Q: The target is 4a-hydroxytetrahydrobiopterin dehydratase from a Deltaproteobacteria bacterium.

Target sequence: MQKTSDIDAMTTLTVSRDGLTREELAHELQLLGKRWSVVSGELRLELLGTMAKTGMVAAFAGALAEEINHHPRILLEYAGLRLMVHTQDATTVTVMDLVYAARLEQWLRSNTWPEKR

Starting nanobody, numbered sequentially like the target: QVQLVESGGGLVQAGGSLKVSCAASGRTFSNYAMAWFRQAPGKEREFVSGINSDGSTYYADSVKGRFTISRDNTKNTVSLQMDSLKPEDTAVYYCAAFLSRRVPISDPELALYWGQGTQVTVSS

Folding the sequences together gives this model.
Amino acid sequence: MQKTSDIDAMTTLTVSRDGLTREELAHELQLLGKRWSVVSGELRLELLGTMAKTGMVAAFAGALAEEINHHPRILLEYAGLRLMVHTQDATTVTVMDLVYAARLEQWLRSNTWPEKR
Amino acid sequence: QVQLVESGGGLVQAGGSLKVSCAASGRTFSNYAMAWFRQAPGKEREFVSGINSDGSTYYADSVKGRFTISRDNTKNTVSLQMDSLKPEDTAVYYCAAFLSRRVPISDPELALYWGQGTQVTVSS
């Protein structure tokens, strides 16, 4: 990795813990798709499926959490999976919540739950 | 709903040129910062070049002066023109999208969306 002024300038940009604006959230939630919602300031994923399939989702969700150091709560039940991601001390959805959700959704579409039209 | 698809990779001789492109699906491509990363076998994925939503461009030192990033918000594409290619440029090149001006786009862990990659091979 280079130690250039361009890269140094970009690395000084601090990831904001402030919430997304209402407009940002509405836009990005629409792009995430129908299986995502905002409930009580958290991004929530709902998946229906066998525990074998949702268990694979949970395994990836854990690996992603470690990769970006942002961790959800995951409920694995016989009928499906519910995942909730939020940022401690935030009152609304943050950039890091969104990064987590977008990465998980992209994986879902590519591997296990392709978006149905 | 954002999908990123890279194209344009291939085999080229050292000193040659190649252009890789990334097509984005989705309504608001213009709101994202876009970046190219590359990964050679056995190495970590590294930042190559980025372009913010306002058109500002950034380059790793190893490619500055040889590579040119551009975006076309009408066609929802970002492109990387690679000139004076060297064997050490051999890698899989990945397109990534970031929430503009909220995160450093040189950090691959903060990308919202990734493409699947396109192979660039520079023979000596």

A: All structures and binding outcomes here come from computation, not measurement.

Q: In the binder's CDR3, Glu109 rests against target Glu67. How does p.Glu109Ile look for binding?

A: Promising: predicted binding improves, and the change is kept. Ile109 meets target Ile68, and its backbone hydrogen-bonds to target Arg103. Replacing an acid-acid pairing with a hydrophobic contact probably outweighs the contacts lost at binder Tyr59 and Trp114.

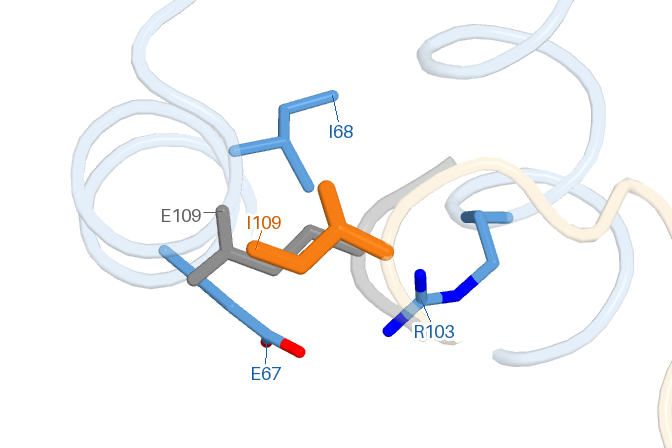
The p.Glu109Ile site with target Glu67, Ile68 and Arg103, showing the old side chain in gray, the new in orange and target residues in blue. Here and below, any dashes link polar atoms that lie close in one sampled model; the text follows the consensus of the predictions, so the two can differ.

Q: Binder Arg101, in CDR3, grazes target Leu13. If p.Arg101Lys were the only difference from the best design so far, would binding remain the same?

A: Yes, it is predicted to stay about the same, so arginine remains. Lysine finds no lasting partner, but in this pose there seems little to lose.

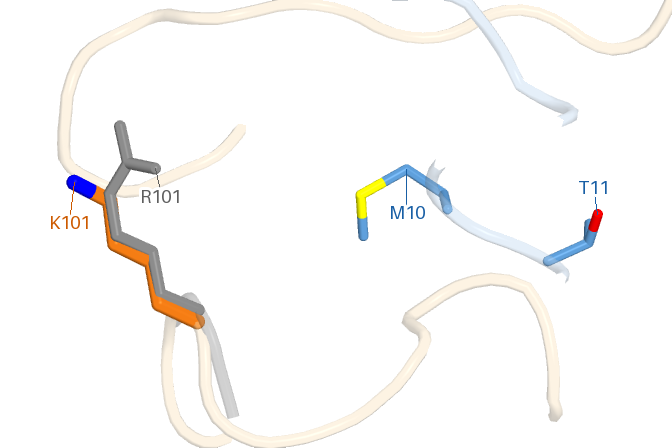
The p.Arg101Lys site with target Met10 and Thr11.

Q: Binder Leu112, in CDR3, nestles against target Leu98, Val99 and Ala102. Rate p.Leu112Tyr: helps, hurts, or neutral?

A: It hurts predicted binding badly. The variant cannot be placed reliably, so the cause is uncertain, but a rigid ring may be too bulky for this helical patch.

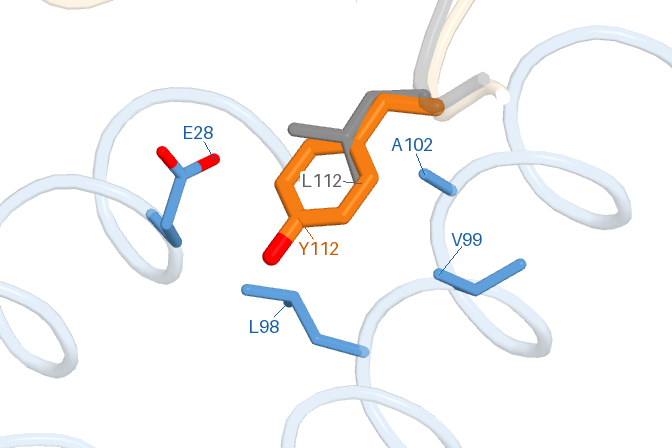
The p.Leu112Tyr site with target Glu28, Leu98, Val99 and Ala102.

Q: Binder Ile105, in CDR3, leans on target Met10. Does the p.Ile105Arg variant hold the target more tightly?

A: Seemingly not; its modelled grip loosens greatly. Arg105 makes no stable contact, and binder Leu110 and Leu112 lose target Val15 and Ala102, respectively. A long, charged side chain probably suits this nonpolar spot poorly and unsettles the loop.

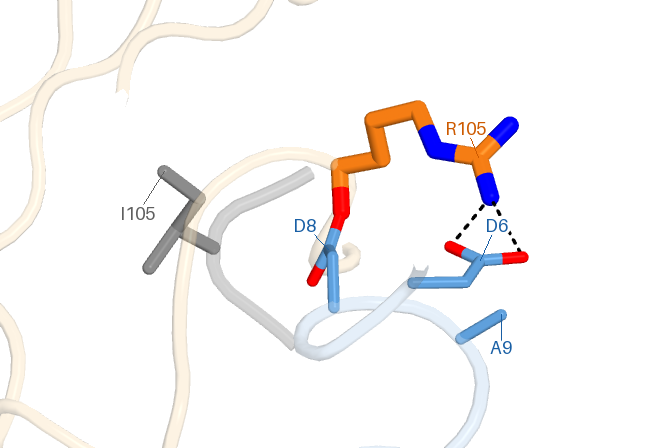
The p.Ile105Arg site with target Asp6, Asp8 and Ala9, the old binder overlaid on the new pose.

Q: Binder Arg27, in CDR1, has no consistent partner. Rate p.Arg27Ala as positive, negative, or null for affinity.

A: Null, most likely, by the prediction, and it is not kept. Ala27 touches target Leu31 and binder Arg102 gains hydrogen bonds to target Ser16, while binder Thr28 stops leaning on target His27. These shifts may cancel out.

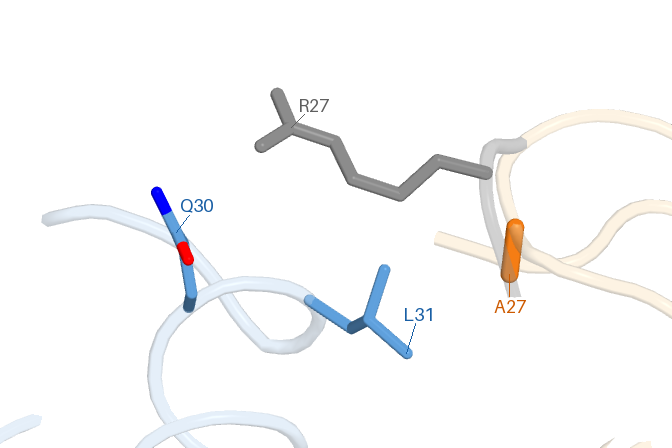
The p.Arg27Ala site with target Gln30 and Leu31.

Q: Binder Tyr58, in CDR2, lies against target Met10. Assess whether p.Tyr58Trp damages binding.

A: It doesn't; computed binding is stable, and tyrosine stays. Tryptophan meets the same methionine, so the larger ring apparently adds nothing useful.

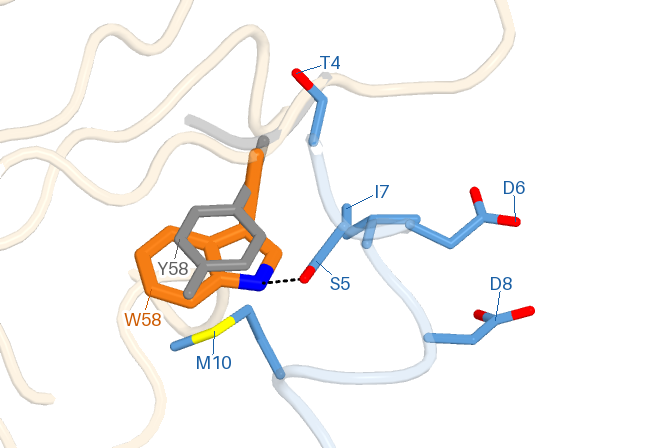
The p.Tyr58Trp site with target Thr4 through Asp8 and Met10.

Q: Binder Thr28, in CDR1, touches and hydrogen-bonds to target His27, while binder Tyr59, in CDR2, skims target Asp6. How does p.Thr28Ala/p.Tyr59Phe look?

A: Unremarkable, with predicted binding essentially unchanged, so neither is adopted. Ala28 only brushes target His27 and Leu31, Phe59 still skims Asp6, and binder Ile109 loses its backbone hydrogen bond. Both hydroxyls seem dispensable, though the pairing could mask opposing effects.

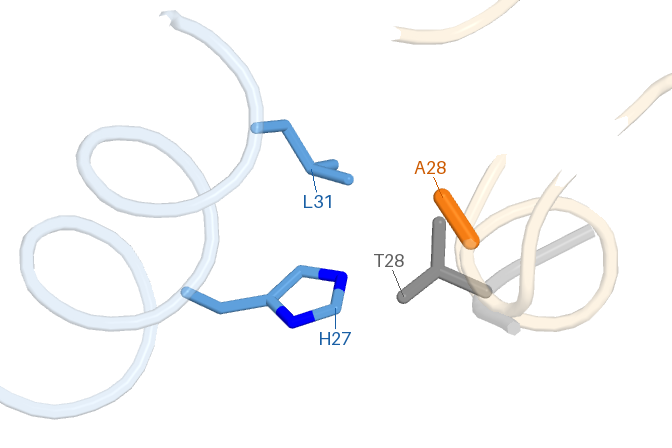
The p.Thr28Ala site with target His27 and Leu31.

Q: Binder Leu99, in CDR3, sits against target Glu28. With p.Leu99Arg as the only difference, would binding remain the same?

A: No, it is expected to fall sharply, and no dependable complex emerges. A salt bridge with Glu28 might look tempting, but target Val95 and Leu98 are also near, and burying a charge beside them could be costly.

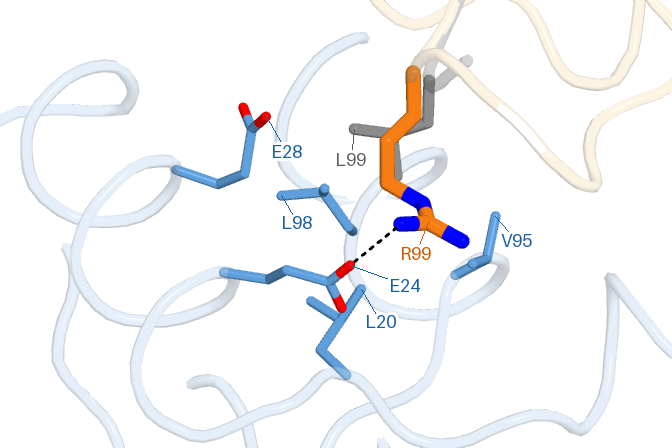
The p.Leu99Arg site with target Leu20, Glu24, Glu28, Val95 and Leu98.

Q: Back at binder Leu112, against target Leu98, Val99 and Ala102, does p.Leu112Met help, hurt, or prove neutral?

A: It is neutral in the prediction, so leucine stays. Methionine keeps all three partners, probably because it is hydrophobic, similar in size and flexible enough to fit.

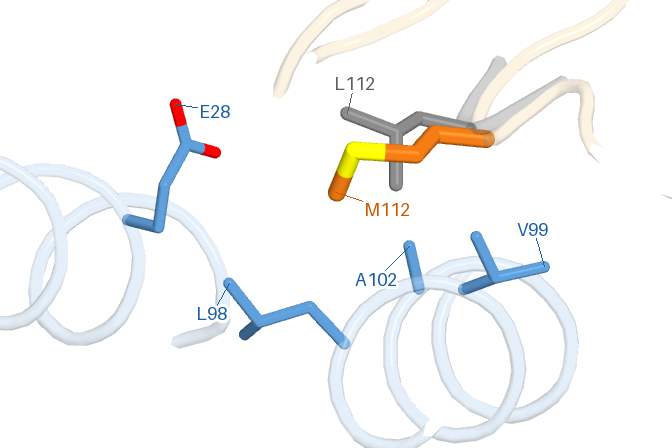
The p.Leu112Met site with target Glu28, Leu98, Val99 and Ala102.

Q: In CDR3, binder Leu110 contacts target Val15 and Met96, and binder Ala111 lightly touches target Val99 and Arg103. Does p.Leu110Phe/p.Ala111Tyr hold on more tightly?

A: Seemingly not; its predicted grip loosens. Phe110 adds target Thr12 and Ser16 to those contacts, while Tyr111 just grazes Arg103. The binder shifts, gaining contacts through its Phe98 and Tyr113 but losing the backbone hydrogen bond from its Trp114 to target Gln106. The added bulk may displace the loop, though neither change can be blamed individually.

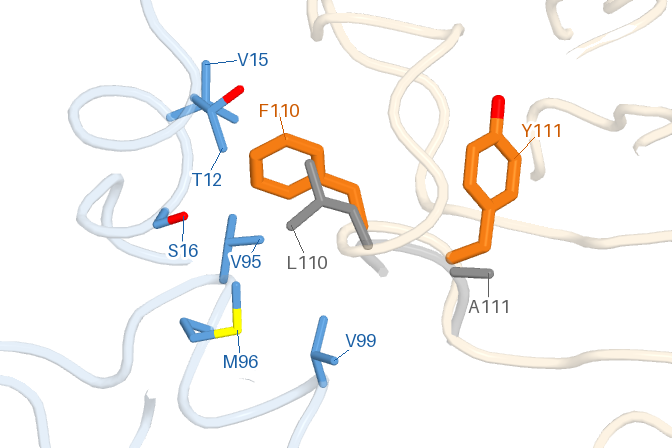
The p.Leu110Phe/p.Ala111Tyr sites with target Thr12, Val15, Ser16, Val95, Met96 and Val99.

Q: The next step again concerns binder Leu112, on target Leu98, Val99 and Ala102. Is p.Leu112Gln positive, negative, or null for affinity?

A: Negative, most likely, as modelled. Glutamine keeps those partners and hydrogen-bonds to target Glu28, which binder Leu99 no longer touches. The new bond probably cannot repay the cost of putting a polar amide on a hydrophobic patch.

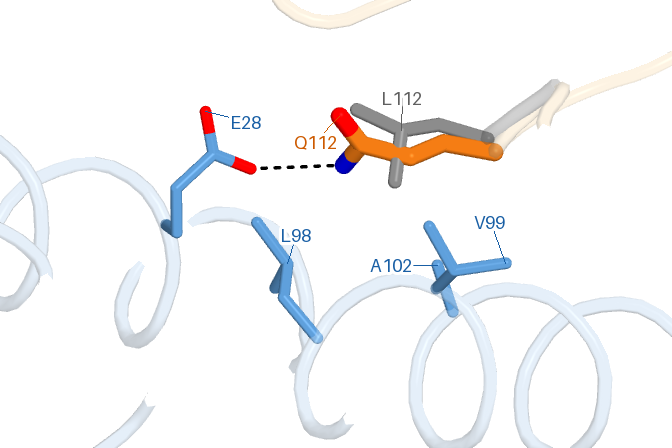
The p.Leu112Gln site with target Glu28, Leu98, Val99 and Ala102.

Q: Binder Phe29, in CDR1, has no regular target contact, and binder Val103, in CDR3, brushes target Val15 and Val95. Does p.Phe29Ile/p.Val103Ile damage binding?

A: It doesn't; predicted binding improves, and both carry forward. Ile103 settles against Val15, while Ile29 still has no partner. The pose shifts: binder Arg27 gains target His27 and Leu31, and binder Arg102 gives up target Val95 and its salt bridge to target Glu24. Fuller hydrophobic contact may help, but this step cannot separate the two changes.

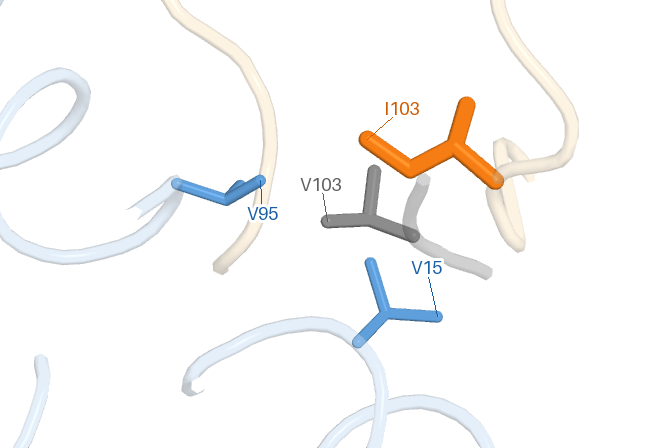
The p.Val103Ile site with target Val15 and Val95.

Q: Binder Tyr32, in CDR1, rests on target Glu28 and hydrogen-bonds to it. How does p.Tyr32Arg look?

A: Promising: computed binding improves, making this the best design so far. Arg32 forms a salt bridge with Glu28, and that charge pairing is the likely benefit. Binder Ile109 also gains target Met96, while binder Arg27 lets go of target His27.

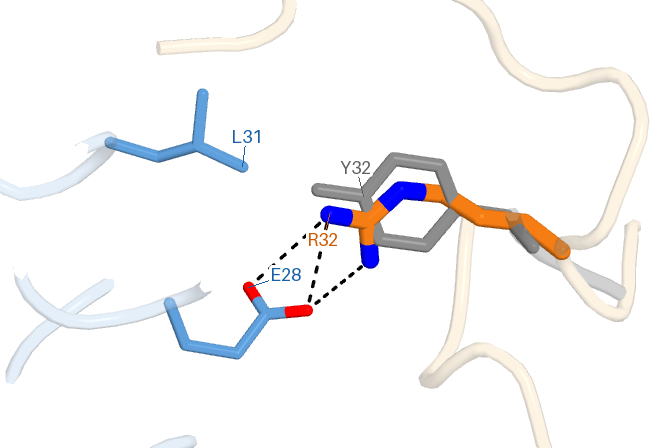
The p.Tyr32Arg site with target Glu28 and Leu31.

Q: In CDR3, binder Ser106 skims target Asp8, and binder Leu112 still covers target Leu98, Val99 and Ala102. Would binding remain the same with p.Ser106Asn/p.Leu112Phe?

A: No, it is predicted to drop steeply, with no trustworthy placement of the binder. The earlier tyrosine result makes the ring at 112 a suspect, but Asn106 could contribute too.

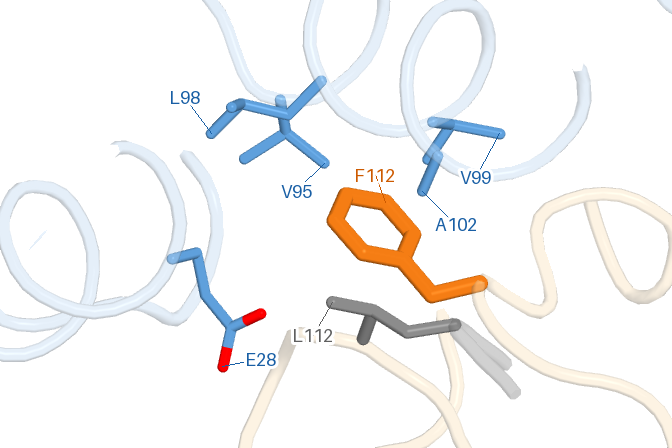
The p.Leu112Phe site with target Glu28, Val95, Leu98, Val99 and Ala102.

Q: Binder Arg27 now lies against target Leu31. Binder Arg101 now forms salt bridges with target Asp18 and Glu24 and hydrogen-bonds to the backbone of target Gly19. Rate p.Arg27Tyr/p.Arg101Asn: helps, hurts, or neutral?

A: It hurts predicted binding severely. Tyr27 retains Leu31, but Asn101 merely grazes target Leu13. The pose moves, and although binder Arg102 regains Glu24, binder Gln1, Ile103 and Asp107 lose contacts. Losing Arg101's charge network is a plausible cause, though the change is not isolated. The neutral lysine swap came before that network existed.

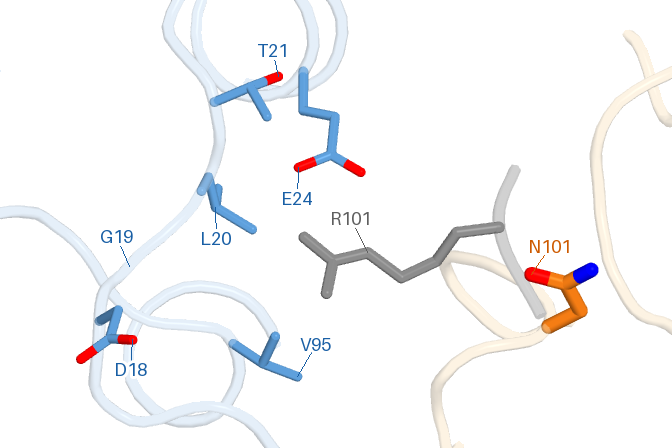
The p.Arg101Asn site with target Asp18, Gly19, Leu20, Thr21, Glu24 and Val95.

Q: Binder Pro104, in CDR3, sits against target Thr11 and Val15. Does p.Pro104Val hold on more tightly?

A: Seemingly not; its modelled grip weakens drastically, and its position on the target is uncertain. Valine is also nonpolar, so proline's restraint on the loop's shape may be what matters.

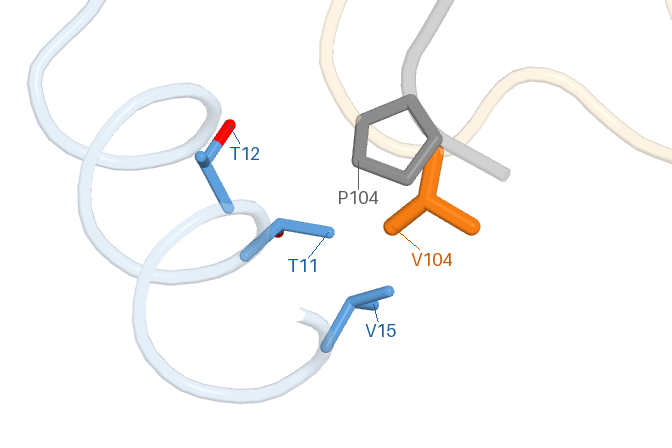
The p.Pro104Val site with target Thr11, Thr12 and Val15, the variant overlaid on the earlier design's pose.

Q: Which design is best overall?

A: The one carrying p.Phe29Ile/p.Tyr32Arg/p.Val103Ile/p.Glu109Ile, which has a confidently modelled interface and is predicted to bind far better than the start.

Its sequence is: QVQLVESGGGLVQAGGSLKVSCAASGRTISNRAMAWFRQAPGKEREFVSGINSDGSTYYADSVKGRFTISRDNTKNTVSLQMDSLKPEDTAVYYCAAFLSRRIPISDPILALYWGQGTQVTVSS

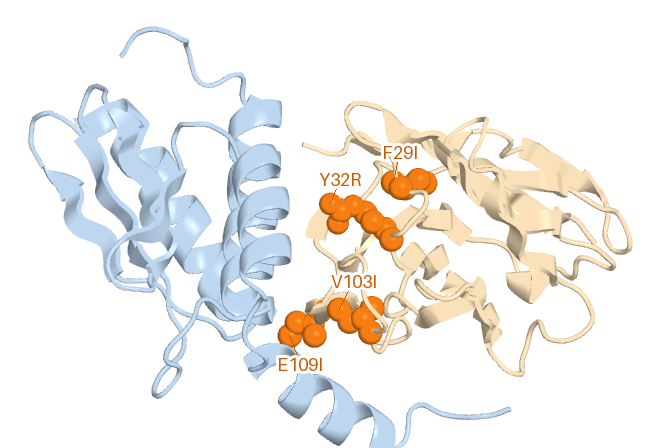
The whole final complex, with the target pale blue, the binder pale orange and side chains that differ from the start as orange spheres.

Q: What does this target want from a binder?

A: The predictions favor a largely hydrophobic CDR3 laid against the target's helices. Binder Leu99 and Leu112 cover the patch spanning target Val95, Leu98, Val99 and Ala102, with leucine or methionine suiting 112. Binder Ile109 meets target Ile68 and Met96, Ile103 and Pro104 meet target Val15, and Leu110 meets target Thr12 and Ser16. The binder's framework adds backbone hydrogen bonds, from Gln1 to target Leu31 and from Trp114 to target Gln106.

Positive charge is favored where it pairs with target acids: binder Arg32 with Glu28, and binder Arg101 with Asp18 and Glu24.

On the binder, the predictions argue against glutamate at 109, arginine at 99 or 105, an aromatic ring or polar amide at 112, paired aromatics at 110 and 111, and replacing Pro104 with valine. They favor side chains that match the local size and polarity over ones that simply add contacts.